The target is the bacterial ribonuclease VapC.

Target sequence: MIVLDTHVLVWWIGGDPKLSRKASDTIRKELPNGNLGIPAISAWEVGMLVAKGRLALGMDIDEWLNILLSVLNVTLLPLTAQAALDSTRLPGDFHGDPADRMIVATARAENAPLVTADQRIRAYRHVRTIW

Starting minibinder sequence: SLTLRELFDNIDKLARMTMHGDPDIMAKVARLKEEGKTMPREEFKAAKLELLEEIIAIQPKDNPEMAERYEMLYEKVKESSQ

The predicted pose of the binder on its target:
């Protein structure tokens, strides 16, 4: 299992060159095996970007999510009660916003590396990251 | 295994997600959606393979993951026996 943060998900779907070669190669390797996960909070973040006019999906967001899960076979990782609680008490010194904390807590709960370009998350010593 | 109609539904969905900025491809998808309702099975299968070949040919070479998803659909259509 690998976990994508929200920006990596958007860049991957859109074919955006901001996606690093290592992130791209890792996604390509893991996707056929059903090992590509996204945190449930990423659906909220995509919804907010669309609502603010900062992201265009070319379709209704419910349909976009359905395609992601059913055609691309991406796993939606629920925000469990345990992960939600753990997001408030992450070890070490992590100053991410609530969404970042929940993404990190979800990846930690899965014992999975997080694919992210975010420098704060990459510097955080208590989650493995890929970039 | 998926039917040829279900496979077309997946092609339509993936194209709308990834090719919505290409009006020529989207017009071809829409035309096949409508015409496919009355096509013989073998014509519908051949039309899907041709559409998928065109989509694959125009994918960026430096970002191959989506091309691979279309190639997987291509192989499923090619091997469909329903």
């Amino acid at each position: 299992m690998i976990v994508l943060d929200t920006h990596v998900l958007v860049w991957w779907i859109g074919g955006d060159p901001k996606l690093s070669r290592k992130a791209s190669d890792t996604i390509r390797k893991e996707l056929p095996n059903g090992n590509l996960g996204i945190p449930a909070i990423s659906a909220w973040e995509v919804g907010m970007l669309v609502a603010k006019g900062r992201l265009a999906l070319g379709m209704d967001i419910d349909e976009w999510l359905n395609i992601l899960l059913s055609v691309l076979n991406v796993t939606l990782l629920p925000l469990t009660a345990q992960a939600a609680l753990d997001s408030t008490r992450l070890p070490g010194d992590f100053h991410g916003d609530p969404a970042d904390r929940m993404i990190v807590a979800t990846a930690r709960a899965e014992n999975a590396p997080l694919v992210t370009a975010d420098q704060r998350i990459r510097a955080y010593r208590h989650v493995r990251t890929i970039w | 295994s998926l039917t040829l109609r279900e496979l077309f539904d997946n092609i339509d969905k993936l194209a709308r997600m990834t090719m919505h900025g290409d009006p020529d491809i989207m017009a071809k998808v829409a035309r096949l959606k409508e015409e496919g309702k009355t096509m013989p099975r073998e014509e519908f299968k051949a039309a899907k393979l041709e559409l998928l070949e065109e989509i694959i040919a125009i994918q960026p070479k430096d970002n191959p993951e989506m091309a691979e998803r279309y190639e997987m659909l291509y192989e499923k259509v090619k091997e469909s026996s329903q």

Every structure and every binding outcome described here is a computational prediction, and none has been measured.

How does the binder variant R16→L/N63→L/E65→H compare in affinity with the starting design? It is predicted to fall short. The mutations remove charges from helix 1 and helix 4 and make a loop residue hydrophobic. Neither design can be placed reliably on the target, so contacts cannot explain the loss. The start remains the incumbent, meaning the best design so far and the basis for the next variant.

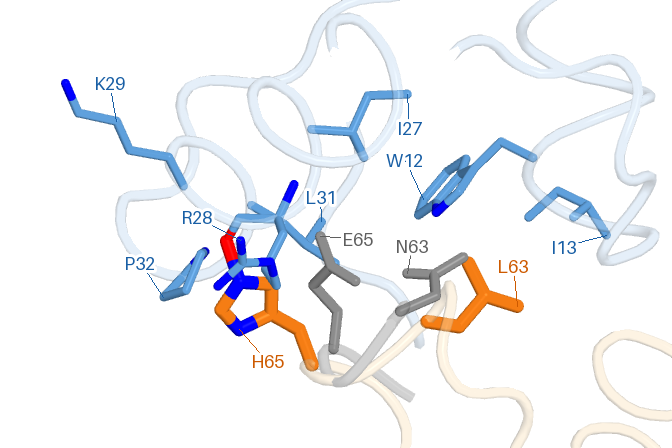
E65→H and N63→L near target W12, I27 and R28, with the old binder laid onto the new pose; old side chains are gray, new ones orange and target residues blue. In every panel, a dashed line is a polar contact in that particular model; the text counts only contacts that most of the models share.

Is R16→Y/M17→H/R69→S better, worse or a tie? Worse, by prediction. The binder gives up two arginines and trades a hydrophobic methionine in helix 1 for a more polar histidine. Its placement stays uncertain, and no single mutation can be blamed.

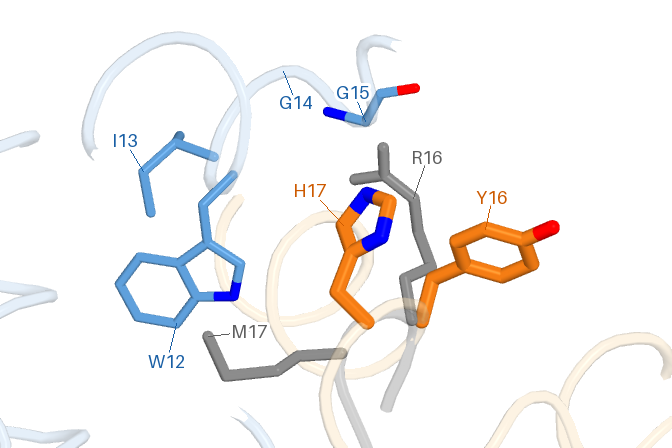
M17→H and R16→Y near target W12, I13 and G15, with the old binder overlaid on the new pose.

Does H20→P damage binding? It doesn't; predicted binding is about the same. Proline restricts the backbone of the loop after helix 1, but no convincing binding mode emerges, and the mutation is not kept.

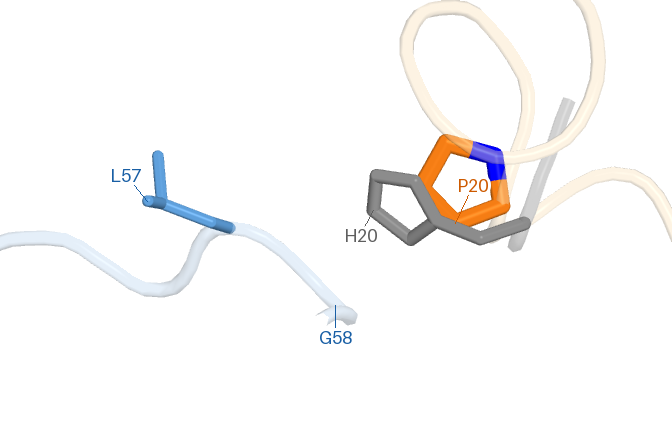
H20→P beside target L57 and G58.

How does R16→V measure up to the incumbent? Its computed affinity is lower. Valine removes a positive charge from helix 1 and suits helices less well than arginine. Either could matter, though there are no dependable contacts to tell them apart.

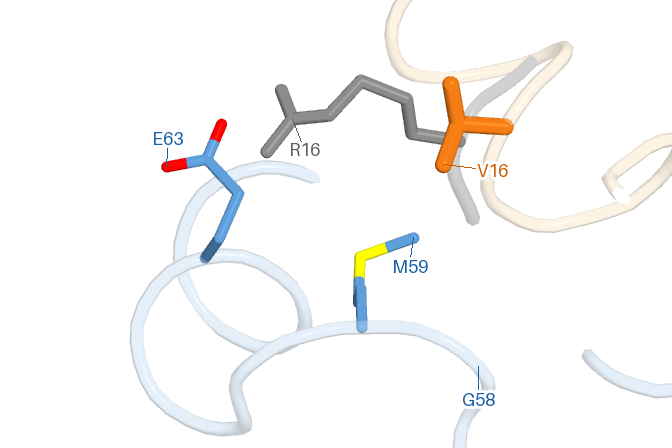
R16→V with target G58, M59 and E63.

Which describes K13→M: better, worse or tie? Worse, in the model. Methionine keeps a long, flexible side chain at this helix 1 position but drops the charge. With the docking unresolved, the cause of the decline is unclear.

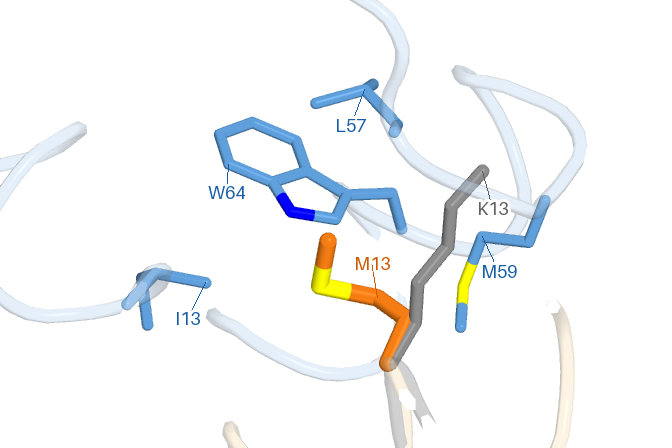
K13→M near target I13, M59 and W64, with the old binder superimposed on the new pose.

Does N10→M harm binding? It doesn't; modelled binding holds steady. Replacing a polar amide in helix 1 with a hydrophobic side chain leaves the binder without a well-defined seat on the target, and the incumbent stays.

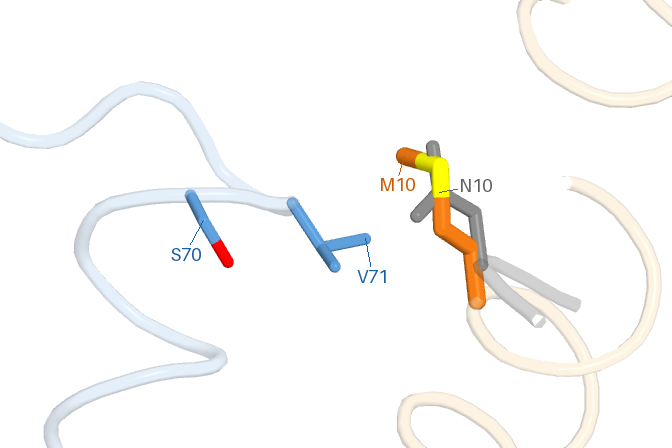
N10→M beside target S70 and V71.

Where does R69→H stand against the incumbent? It is expected to bind less well. A shorter, mostly neutral ring replaces arginine in helix 4, but neither complex is certain enough to show why that hurts.

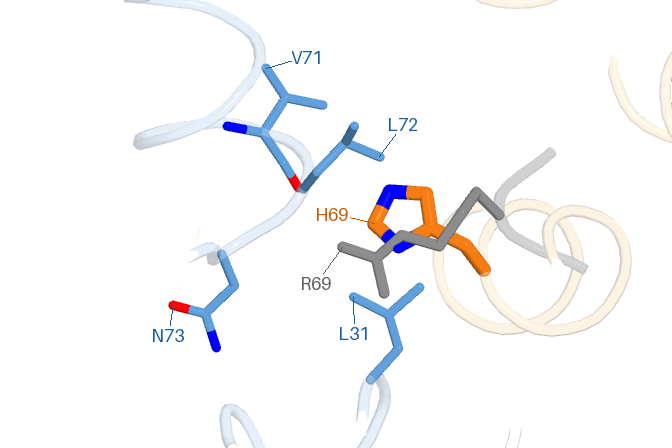
R69→H with target L31, V71, L72 and N73.

Would you call T18→V/E65→K/R69→F better, worse or a tie? The prediction says worse. Helix 1 loses a hydroxyl, while helix 4 takes a charge reversal and an aromatic ring. Again there is no trustworthy interface to interpret.

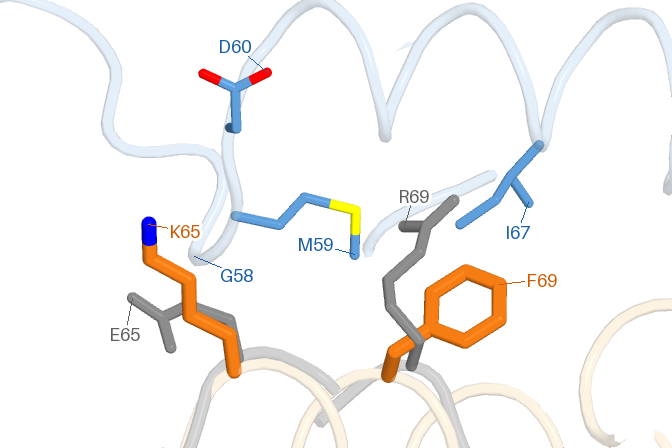
E65→K and R69→F near target M59, D60 and I67, with the old binder laid onto the new pose.

Does D62→V/E65→A/R69→W damage binding? It doesn't; predicted binding improves greatly, and this variant becomes the incumbent. The binder now takes a well-defined position. In helix 4, A65 rests against target S24 and I27 and makes a backbone hydrogen bond to S24, while W69 lies against target L31, V71 and L72. V62, in helix 3, only grazes target G15.

Alanine plausibly lets the helix approach more closely than glutamate does, and tryptophan offers a nonpolar face to a hydrophobic patch. The three mutations arrive together, however, so none can claim the gain alone.

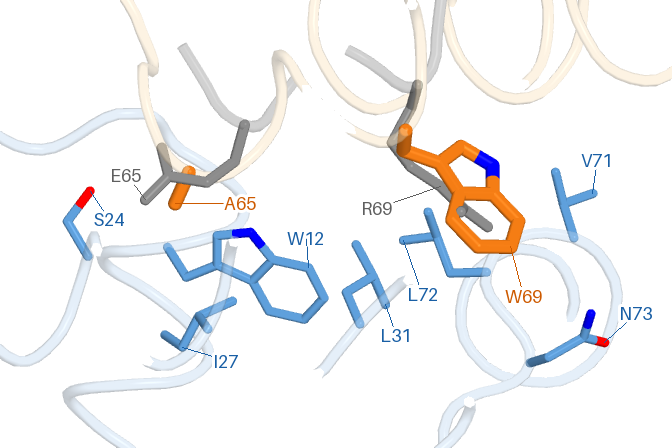
E65→A and R69→W among target S24, I27, L31, V71 and L72.

How does P60→E compare with the new incumbent? It is predicted to outperform it, and the mutation is carried forward. Neither residue at this helix 3 position holds a steady contact with the target here, so contacts do not explain the gain. Removing proline may help the helix, and a negative charge may suit the neighborhood of target R28.

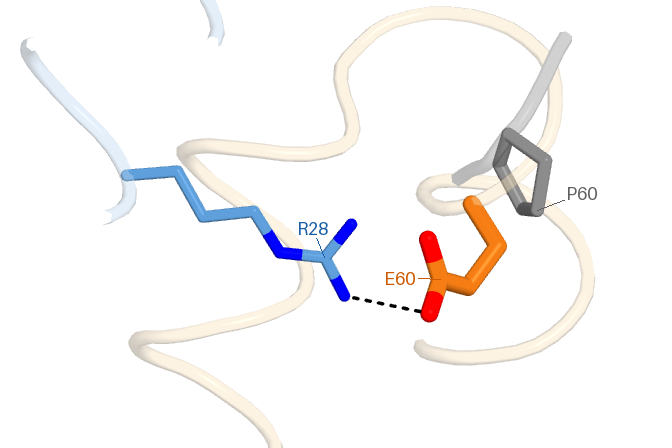
P60→E with target R28.

Is M17→Y/E60→Y/A65→W better, worse or tied? Far worse, as computed. In the incumbent, M17 sits among target I13, M59, W64, I67, L68 and L72, A65 meets target I27 and R28, and E60 has no regular partner. With three large aromatic rings in their place, the binder no longer docks convincingly. Crowding is a reasonable guess, but this variant cannot locate it.

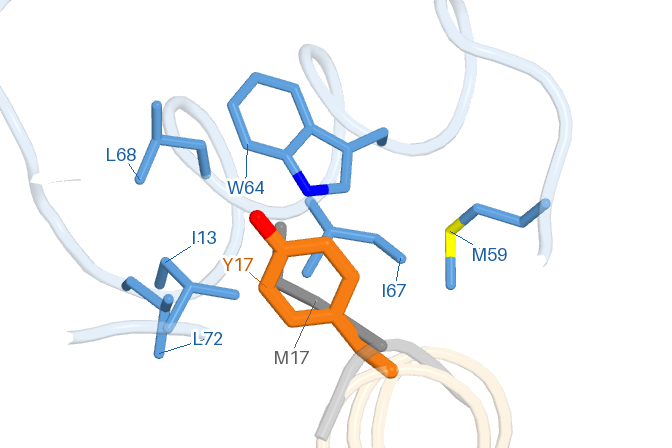
M17→Y amid target I13, M59, W64, I67, L68 and L72.

Does N63→W weaken binding? It does; predicted binding suffers badly. N63, in the loop before helix 4, hydrogen-bonds to the backbone of target W12 and nestles against target G15. With tryptophan, the complex becomes uncertain. A compact amide seems well matched to this exposed backbone, where a bulky indole probably cannot reproduce the same geometry.

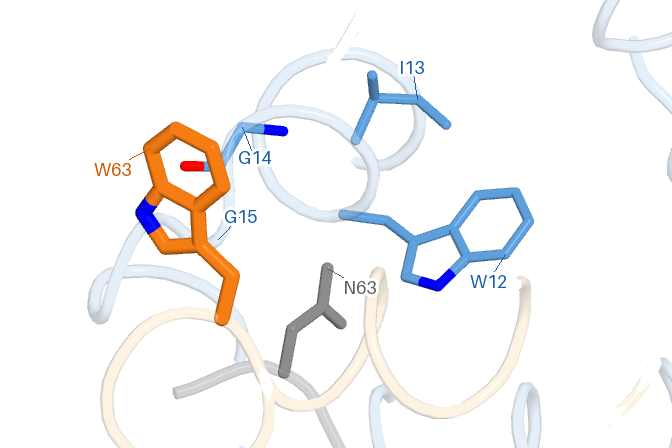
N63→W beside target W12, I13, G14 and G15.

How does A65→W alone fare against the incumbent? Its modelled affinity falls far short. Alanine contacts target I27 and R28, whereas tryptophan leans on target G15 and S24. Binder N63 gains a hydrogen bond to the backbone of target I13, but binder M66 loses its packing against that same residue. The large ring appears to shift helix 4 out of a snug fit, at a cost the new bond does not repay.

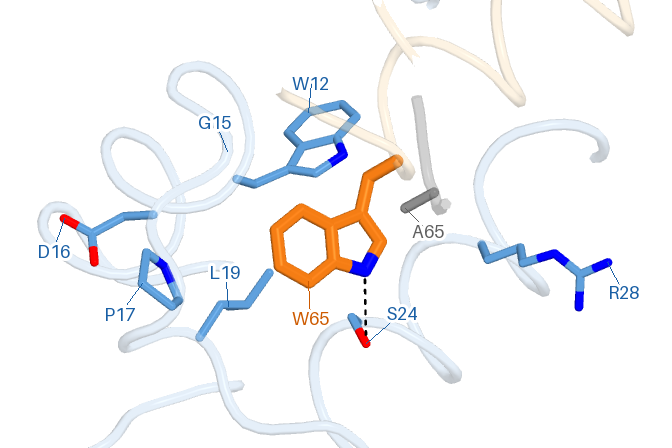
A65→W with target W12, G15, S24 and R28.

Better, worse or tie for K13→M/M17→Y/M66→V? Far worse, by prediction. All three original residues touch hydrophobic parts of the target: K13 lies along I67 and V71, M17 fills the pocket around W64, and M66, in helix 4, meets W12, I13 and L72. The variant has no reliable placement. A polar-tipped ring at 17 or a shorter side chain at 66 could spoil the packing, and K13→M is already unfavorable in the starting design, but their shares cannot be separated.

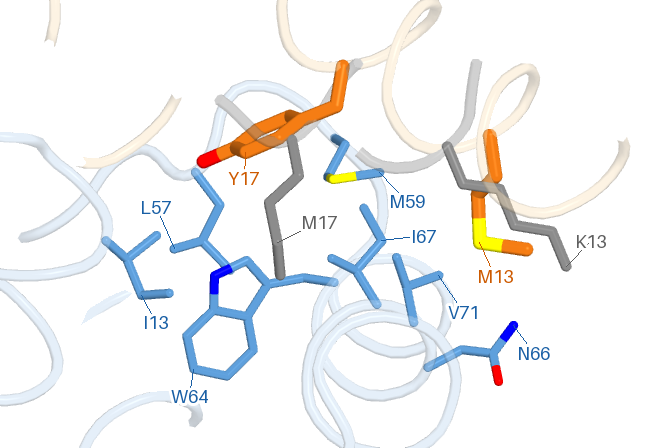
M17→Y and K13→M near target I13, M59, W64, I67 and V71.

Does W69→G damage binding? It doesn't; computed binding improves by a large margin, making this variant the incumbent. Tryptophan covers target L31, V71, L72 and N73 and hydrogen-bonds to the backbone of V71, while glycine only brushes L31 and L72. Elsewhere, binder L73 now reaches target V71, and binder M17 loses touch with target L68.

One reading is that tryptophan props helix 4 away from the surface, and that removing it lets neighboring residues settle. A side chain with many contacts can still be a poor fit for the interface as a whole.

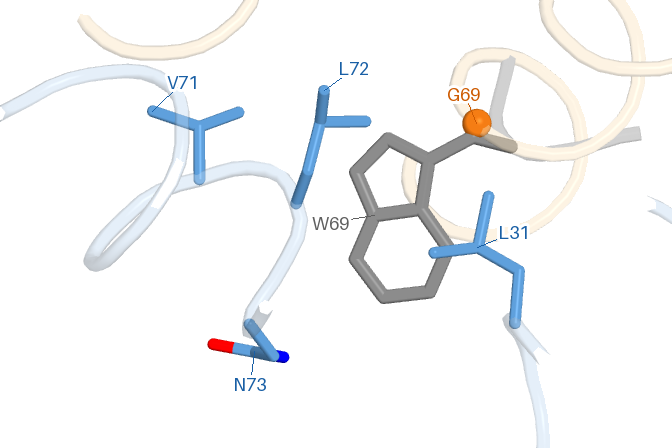
W69→G beside target L31, V71, L72 and N73.

How does L14→V/H20→I/A65→W compare with this incumbent? It is predicted to fall far below it, with no dependable binding mode. Before the mutations, L14 in helix 1 presses against target V71 and L72, and H20 scarcely reaches target L57. A65 fits against target S24 and I27, with a backbone hydrogen bond to target W12. A65→W is the natural suspect, given its earlier effect alone, though shortening L14 may add to the loss.

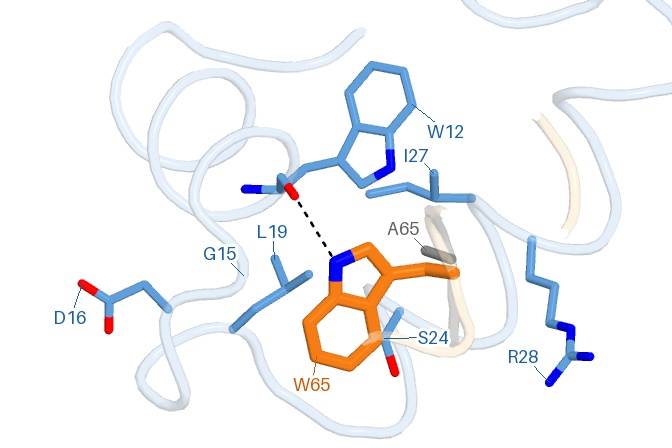
A65→W among target W12, G15, S24, I27 and R28.

Does M17→L count as better, worse or a tie? A tie, in the model. Leucine touches the same target residues as methionine: I13, M59, W64 and I67. The pocket seems to accept either medium-sized hydrophobic side chain, and the incumbent keeps M17.

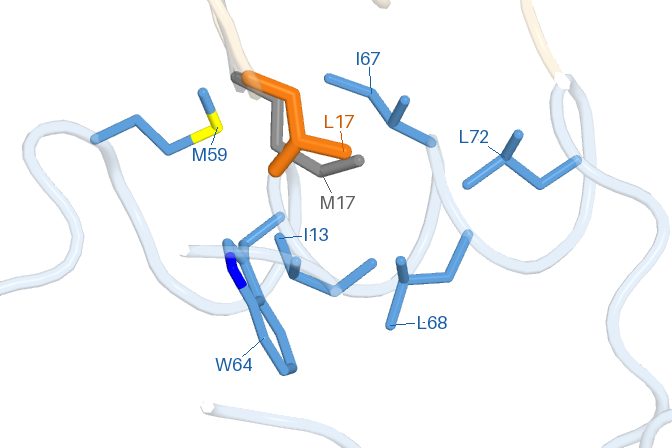
M17→L with target I13, M59, W64 and I67.

Does M17→F hurt binding? It does; expected binding weakens. Phenylalanine keeps methionine's partners and adds target L68 and L72, but binder L73 comes away from target V71. The rigid ring may take up enough room to disturb the seating of helix 4, which would also explain why the smaller leucine is tolerated.

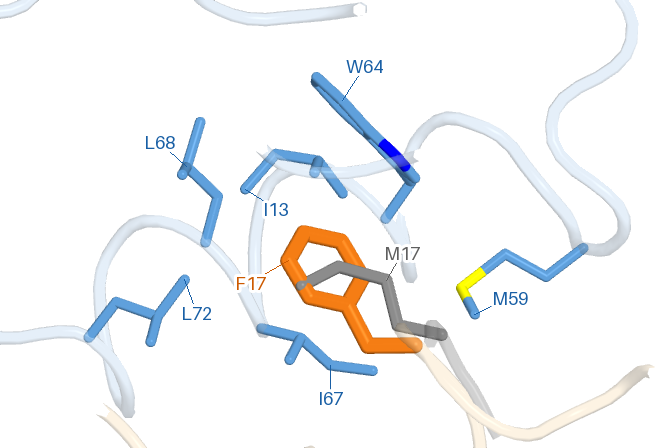
M17→F amid target I13, M59, W64, I67, L68 and L72.

How does A65→Y stand relative to the incumbent? Its predicted affinity is far lower. Tyrosine retains the backbone hydrogen bond to target W12 and the contact with target S24. It adds packing against target W12, G15 and L19 and a hydrogen bond to the backbone of target D16. However, it leaves target I27, and binder L14 loses target V71, even as binder M17 regains target L68. As with tryptophan, a large ring here seems to win local contacts by displacing the rest of the binder.

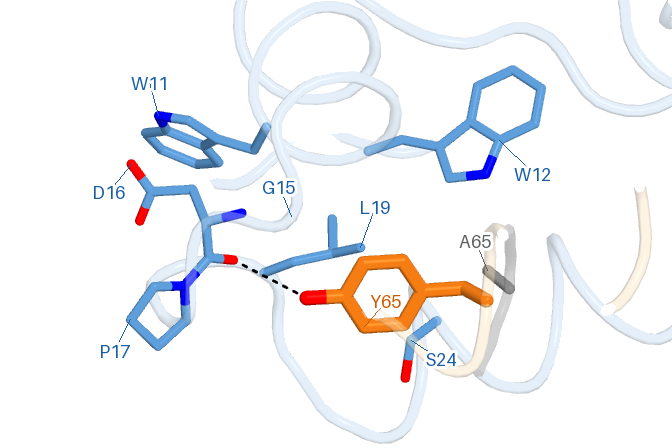
A65→Y beside target W12, G15, D16, L19 and S24.

The best design overall carries P60→E/D62→V/E65→A/R69→G. It has a confidently modelled interface and is predicted to bind far better than the start.

Final sequence: SLTLRELFDNIDKLARMTMHGDPDIMAKVARLKEEGKTMPREEFKAAKLELLEEIIAIQEKVNPAMAEGYEMLYEKVKESSQ

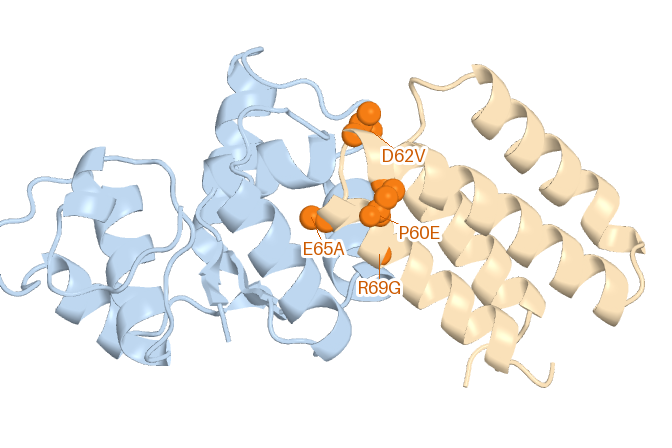
The final complex, with the target pale blue, the binder pale orange and the side chains that differ from the start as orange spheres.

Against VapC, the predictions favor a binder that lays helices 1 and 4 closely over a largely hydrophobic surface. In helix 1, position 17 suits methionine or leucine, which fit among target I13, M59, W64 and I67. Binder N10, K13 and L14 gather around target V71. In helix 4, M66 covers target W12, I13 and L72, M72 meets target L31 and P32, and L73 reaches target V71.

Polar residues complete the modelled interface. The small amide of binder N63 bonds to the backbone of target W12. Binder R16 forms a salt bridge with target E63, and in the final complex binder E60 and E68 both pair with target R28, which argues for keeping those charges.

The predictions also favor very small residues where helix 4 approaches the target: alanine at 65 and glycine at 69. They disfavor tryptophan at 63, tryptophan or tyrosine at 65, and phenylalanine at 17, and they put tryptophan well behind glycine at 69. Extra bulk at these positions appears to cost more in overall fit than it earns in new contacts.